# Substitutions in a minibinder against a DUF1273 protein

The target was a DUF1273 domain-containing protein from Rikenellaceae.

Target sequence: MDRSREHTAAFTGHRRYDGECDDALRAVVRELYGRGFRVFWSGMALGFDLAAAEAVLALRGELPGLWLCCAVPFPGQADRFPEADRLRYMRILDRADEVATLAPRYEPRCYLRRDEFMVERSAAVVAWFDGGKGGTRYTWDYARRCKAERINLWCDGQQELF

Starting binder sequence: SEAEEIARRFPTAAELKKRIGELSERLRELLAREDAEEDPEKLKALAKQHSRTQEKLMIAYRLYKAKQ

All structures and effects on binding were computed rather than measured, with each verdict resting on how a predictive model scored the interface.

## H50M

The substitution H50M, in the binder's third helix, was far inferior to the starting design by the score. H50 had rested against target W140 and N152 and formed a hydrogen bond to the N152 backbone. With methionine, the binder could not be placed reliably. Methionine lacks both the flat ring and its polar nitrogens, and either loss may have mattered.

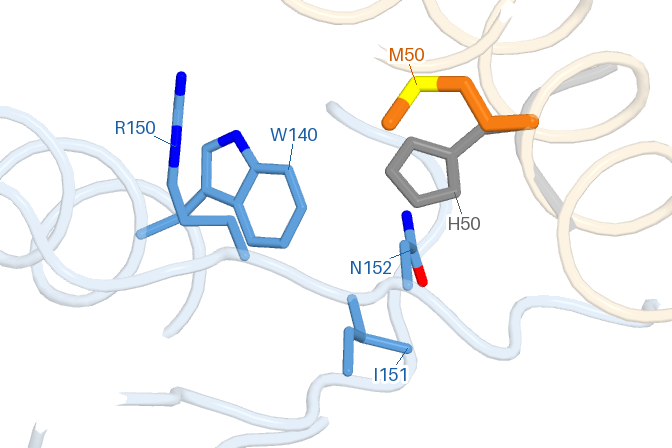
H50M laid onto the parent's pose, with the old side chain in gray, the new one in orange and target W140, R150, I151 and N152 in blue. Only one of the repeated predictions is pictured each time, with dashes for its possible hydrogen bonds; the discussion ignores those that don't recur across predictions.

## D35E/Y61Q

Combining D35E in helix 2 with Y61Q in helix 3 gave a variant that scored as inferior. Binder D35 had formed salt bridges with target R144 and R150, while Y61 lay against target E31. The variant adopted a different pose, in which E35 paired with target R15 and touched target Y111, and Q61 had no lasting partner. Keeping the negative charge did not preserve the arrangement, although either substitution could have caused the move.

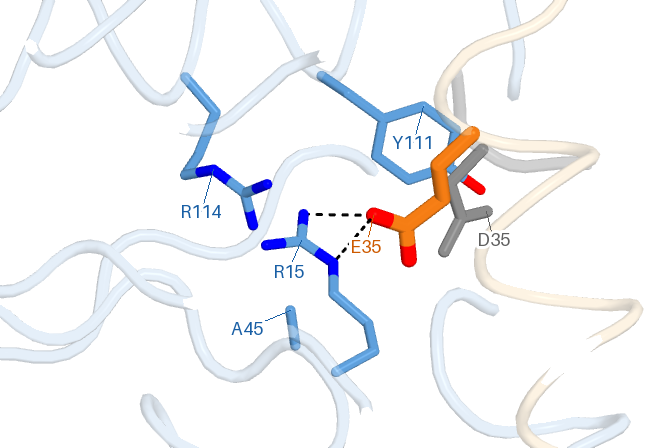
D35E, with the old binder laid onto the new pose, near target R15, A45, Y111 and R114.

## E34V

By the score, E34V in helix 2 was far inferior to the parent. Binder E34 had only grazed target R137 and W140, yet the variant had no dependable binding pose. Such light contacts did not explain the size of the drop. One possibility is that valine, which branches close to the backbone, suited the helix poorly.

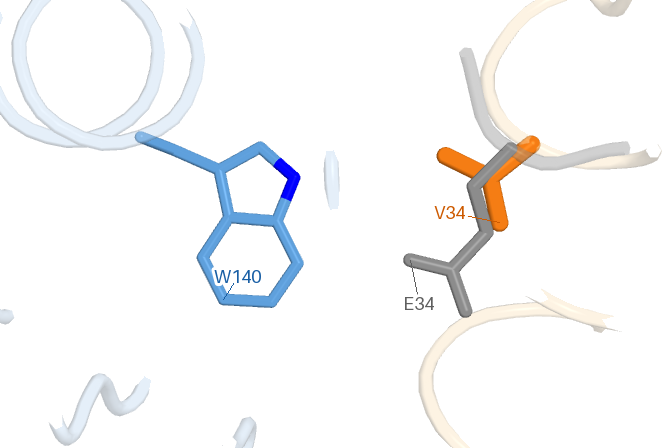
E34V on the parent's pose, beside target W140.

## H50Y/M58L

The helix 3 pair H50Y/M58L also scored as far inferior. In the parent, H50 met target W140 and N152, and M58 met target V28 and E31; the variant yielded no trustworthy complex. Tyrosine retains a ring, but it is larger and probably could not reproduce histidine's hydrogen bond to the target backbone. This variant alone could not separate the two substitutions.

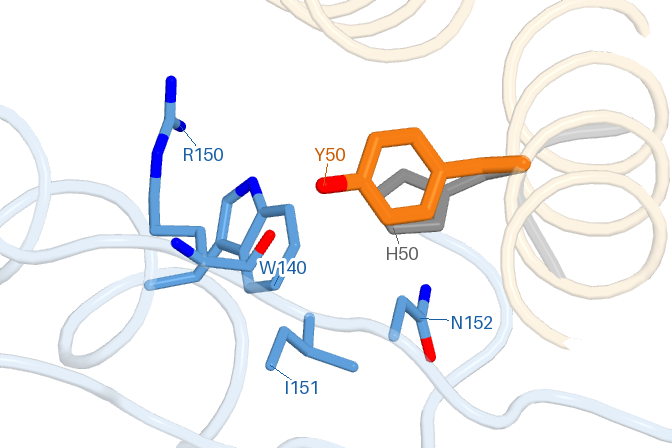
H50Y overlaid on the parent's pose, with target W140, R150, I151 and N152.

## D35Q/K48R

D35Q in helix 2, together with K48R in helix 3, was inferior by a wide margin on the score. Binder D35 had paired with target R144 and R150, whereas K48 only brushed target W154, Q158 and Q159. No convincing pose emerged. Removing the charge opposite two arginines was a plausible cause, though K48R may have contributed.

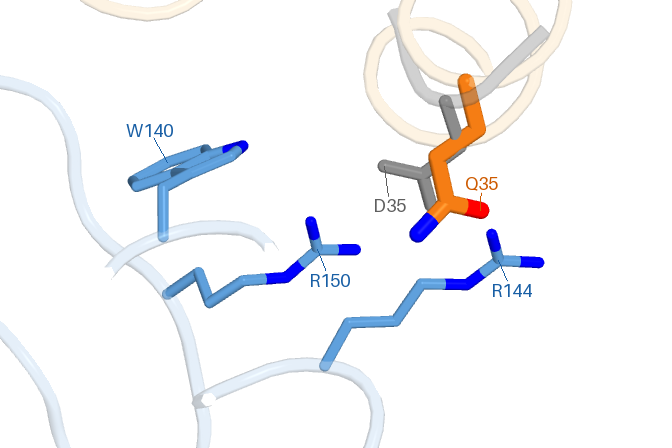
D35Q on the parent's pose, facing target W140, R144 and R150.

## E55A

The score rated E55A, in helix 3, far superior, and this variant became the parent. Neither glutamate nor alanine kept a consistent contact with the target here, so direct contacts did not account for the gain. Alanine favors helices, and it may also have helped by removing a longer, charged side chain from the vicinity of a nonpolar part of the target.

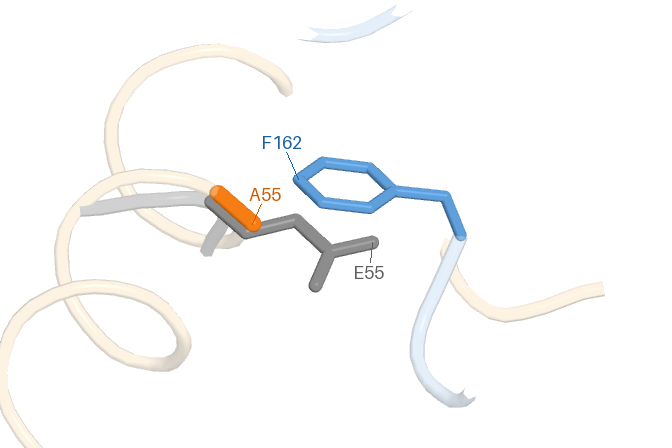
E55A, shown with target F162.

## K44I/M58L

Added to the E55A parent, K44I/M58L in helix 3 was superior by the score, and both substitutions were carried forward. Binder K44 had leaned on target D130, with a hydrogen bond between their backbones, whereas I44 only skimmed that loop. M58 had touched target A27, V28 and E31. L58 kept the first two and exchanged E31 for target A24 and L161, a wholly nonpolar set of neighbors well suited to leucine.

Elsewhere, binder E34 gained packing and a hydrogen bond with target W140, and A55 reached target L161. Binder L43 lost contact with target G131, and A47 with target D130 and W154. The pair thus appeared to redistribute the interface, though this comparison could not assign credit to either member.

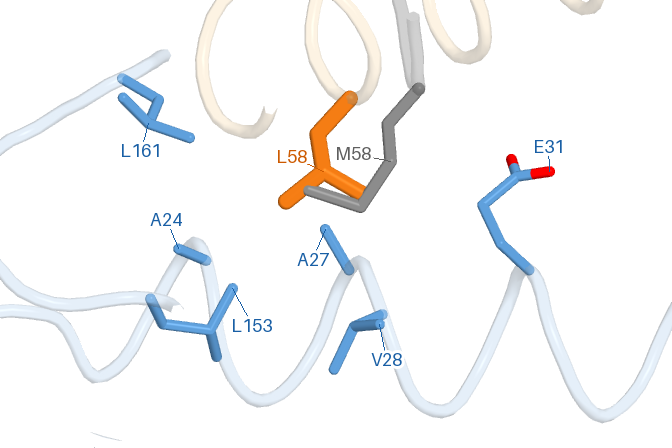
M58L among target A24, A27, V28, E31, L153 and L161.

## Q54H

Against the new parent, Q54H in helix 3 scored as far inferior. Binder Q54 had contacted target I151, and histidine added target V28. However, binder E34 lost its hold on target W140, and A55 separated from target L161, while binder L43, I44 and A47 settled against target D130 and G131. A rigid ring in place of flexible glutamine may have tilted the binder toward that loop at the expense of more useful contacts.

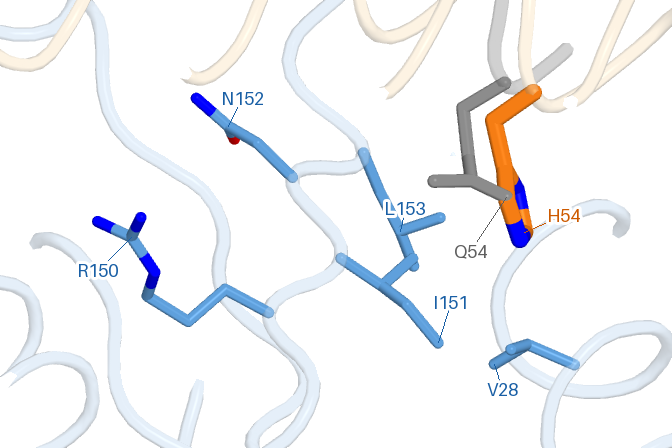
Q54H with target V28, R150, I151, N152 and L153.

## L58M

Restoring methionine in helix 3 with L58M produced a far inferior score. M58 kept target V28 but traded target A24, A27 and L161 for E31 and F162. The binder again engaged the target's D130 loop, while E34 lost target W140 and I59 lost target L161. Because I44 remained, this variant isolated position 58 and showed that the predictions preferred leucine in this background. Its compact, branched shape probably fitted the nonpolar patch better.

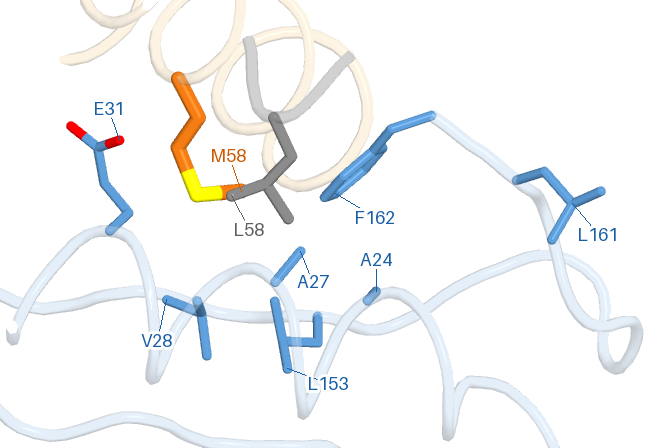
L58M surrounded by target A24, A27, V28, E31, L161 and F162.

## S51Q

S51Q, in helix 3, proved far inferior to the parent by the score. Both side chains lay against target L153 and W154, but only serine formed a hydrogen bond to the W154 backbone. Binder L58 and I59 also lost target L161, and R62 lost target F162, despite new contacts at the target's D130 loop. Glutamine can donate hydrogen bonds, but it was probably too long for so close an approach to the backbone.

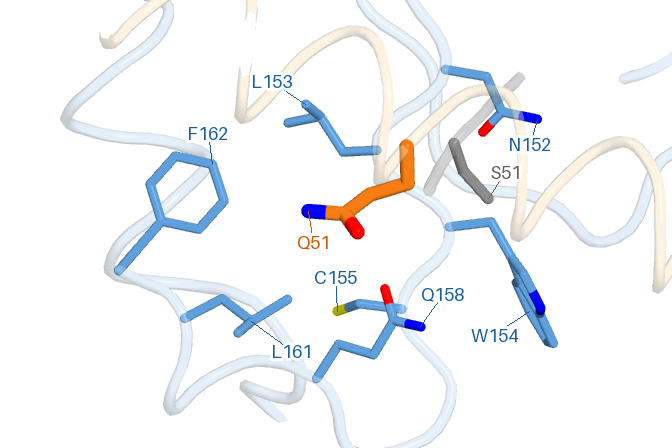
S51Q near target N152, L153, W154, L161 and F162.

## L58D

With L58D in helix 3, the score was again far inferior. Leucine had nestled among target A24, A27, V28 and L161, and the aspartate variant could not be positioned with confidence. Burying a carboxylate there would strip away its water without supplying a polar partner, a likely reason for the result.

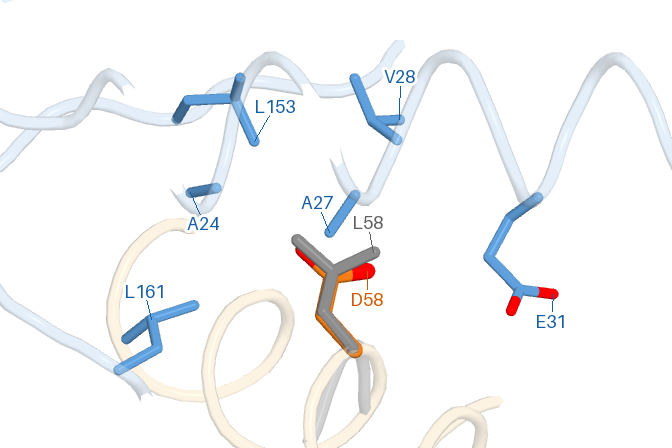
L58D on the parent's pose, among target A24, A27, V28, E31, L153 and L161.

## H50L/L58K

The double substitution H50L/L58K in helix 3 ranked as far inferior by the score. The parent's H50 had engaged target W140 and N152, and its L58 the nonpolar patch around target V28; the variant had no reliable placement. A leucine side chain at 50 cannot form a hydrogen bond, and lysine at 58 would bring a charge into the patch. Either could have been enough.

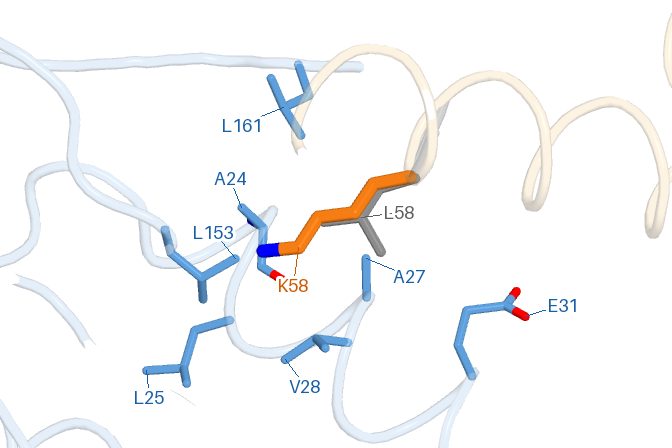
L58K laid onto the parent's pose, with target A24, A27, V28, E31 and L161.

## I59F/K65V

Toward the end of helix 3, I59F/K65V gave a variant that was far inferior by the score. Binder I59 had touched target L161 and F162, but F59 retained only L161. K65 had formed a salt bridge with target E31, and V65 found no stable partner. Target L161 and F162 gained contacts with binder I6, and F162 with binder R9, while contacts from binder A55, L58 and R62 to those two residues disappeared. The bulkier ring may have displaced the target's tail, but its effect could not be separated from the lost salt bridge.

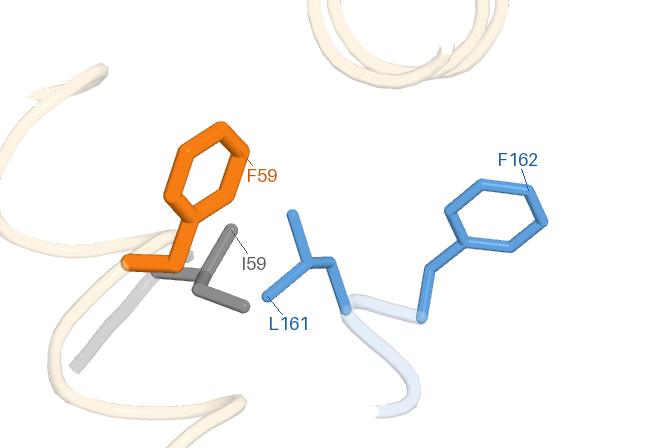
I59F beside target L161 and F162.

## Q54F

The score judged Q54F in helix 3 inferior to the parent. Glutamine had touched target I151, and phenylalanine also reached target V28 and L153. As with histidine, binder E34 lost target W140 and A55 lost target L161, while contacts with the target's D130 loop returned. Binder D35 also came close to the like-charged target D141. Phenylalanine's broader nonpolar packing may explain why it cost less than histidine, but both rings seemed to unsettle the wider interface.

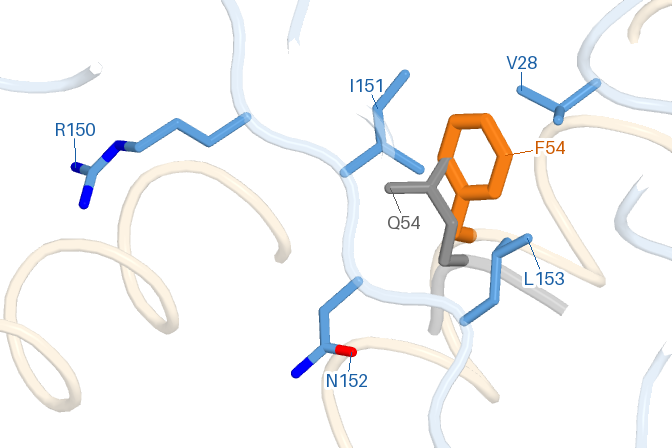
Q54F with target V28, R150, I151, N152 and L153.

## S51D/Y61F

Pairing S51D with Y61F, both in helix 3, led to a far inferior score. Binder S51 had bonded to the backbone of target W154, and Y61 had rested on target E31. The variant's pose was too uncertain to interpret. Aspartate normally cannot donate a hydrogen bond as serine does, and it would add charge at a tight contact. That seemed the likelier cause, although the removal of tyrosine's hydroxyl was never tested alone.

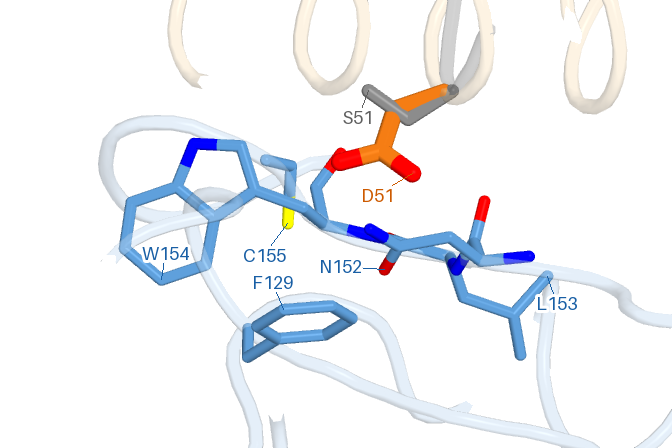
S51D on the parent's pose, near target F129, N152, L153, W154 and C155.

## L31D/E34Y

In helix 2, L31D/E34Y was far inferior by the score. Binder L31 and E34 had both lain against target W140, with E34 also forming a hydrogen bond to it. No credible pose was found for the variant. Aspartate would replace nonpolar packing with a charge, and tyrosine would remove a carboxylate suited to the tryptophan's ring NH, so both substitutions may have done harm.

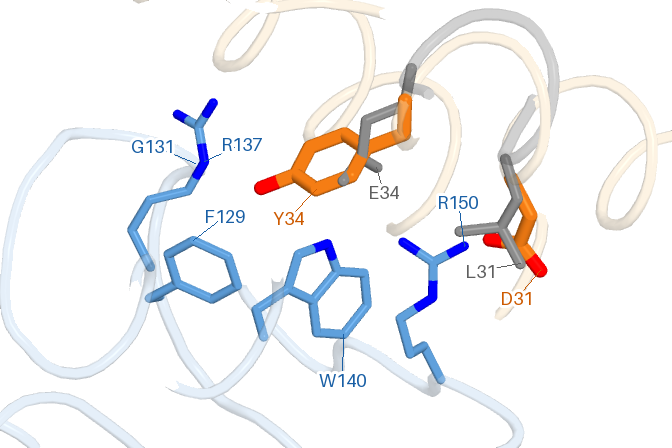
L31D/E34Y laid onto the parent's pose, with target F129, G131, R137, W140 and R150.

## The design with K44I/E55A/M58L

The best design overall carried K44I/E55A/M58L. It was far superior to the starting design by the score, and its interface was predicted with confidence.

Final binder sequence: SEAEEIARRFPTAAELKKRIGELSERLRELLAREDAEEDPEKLIALAKQHSRTQAKLLIAYRLYKAKQ

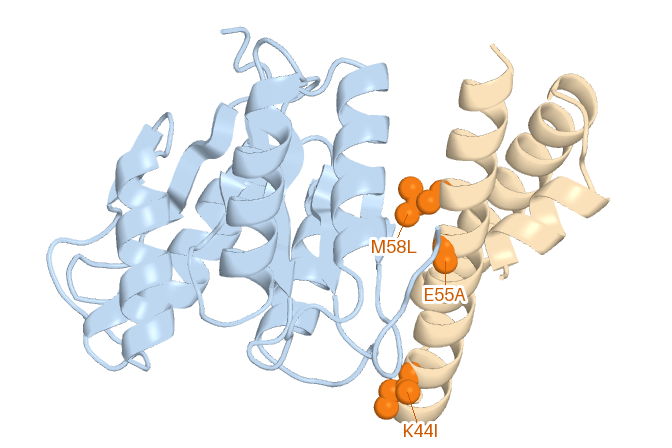
The whole final complex, with the target in pale blue, the binder in pale orange and the side chains changed by K44I/E55A/M58L as orange spheres.

## What the predictions favored against this target

At the center of the interface, the predictions favored polar side chains that could bond to the target's backbone: binder H50 with target N152, and the small S51 with target W154. Beside them, flexible Q54 on target I151 was preferred to either ring tried. On helix 2, nonpolar L31 and the hydrogen bond acceptor E34 met target W140, while acidic D35 paired with target R144 and R150.

Farther along helix 3, the favored residues were a small alanine at 55 and a leucine at 58, the latter fitting among target A24, A27, V28 and L161. Binder I59 and R62 contacted the target's nonpolar tail, and Y61 and the positive K65 met target E31. Evidence for binder positions 31, 35, 59, 61 and 65 came only from paired substitutions, R62 was never varied, and I44 showed no benefit of its own.

The changes to avoid were replacing H50, putting valine at 34, lengthening S51, keeping glutamate at 55, and placing methionine or a charge at 58. Rings at 54 were also disfavored: they added local packing, but coincided with lost contacts to target W140 and L161 and with poorer predicted binding.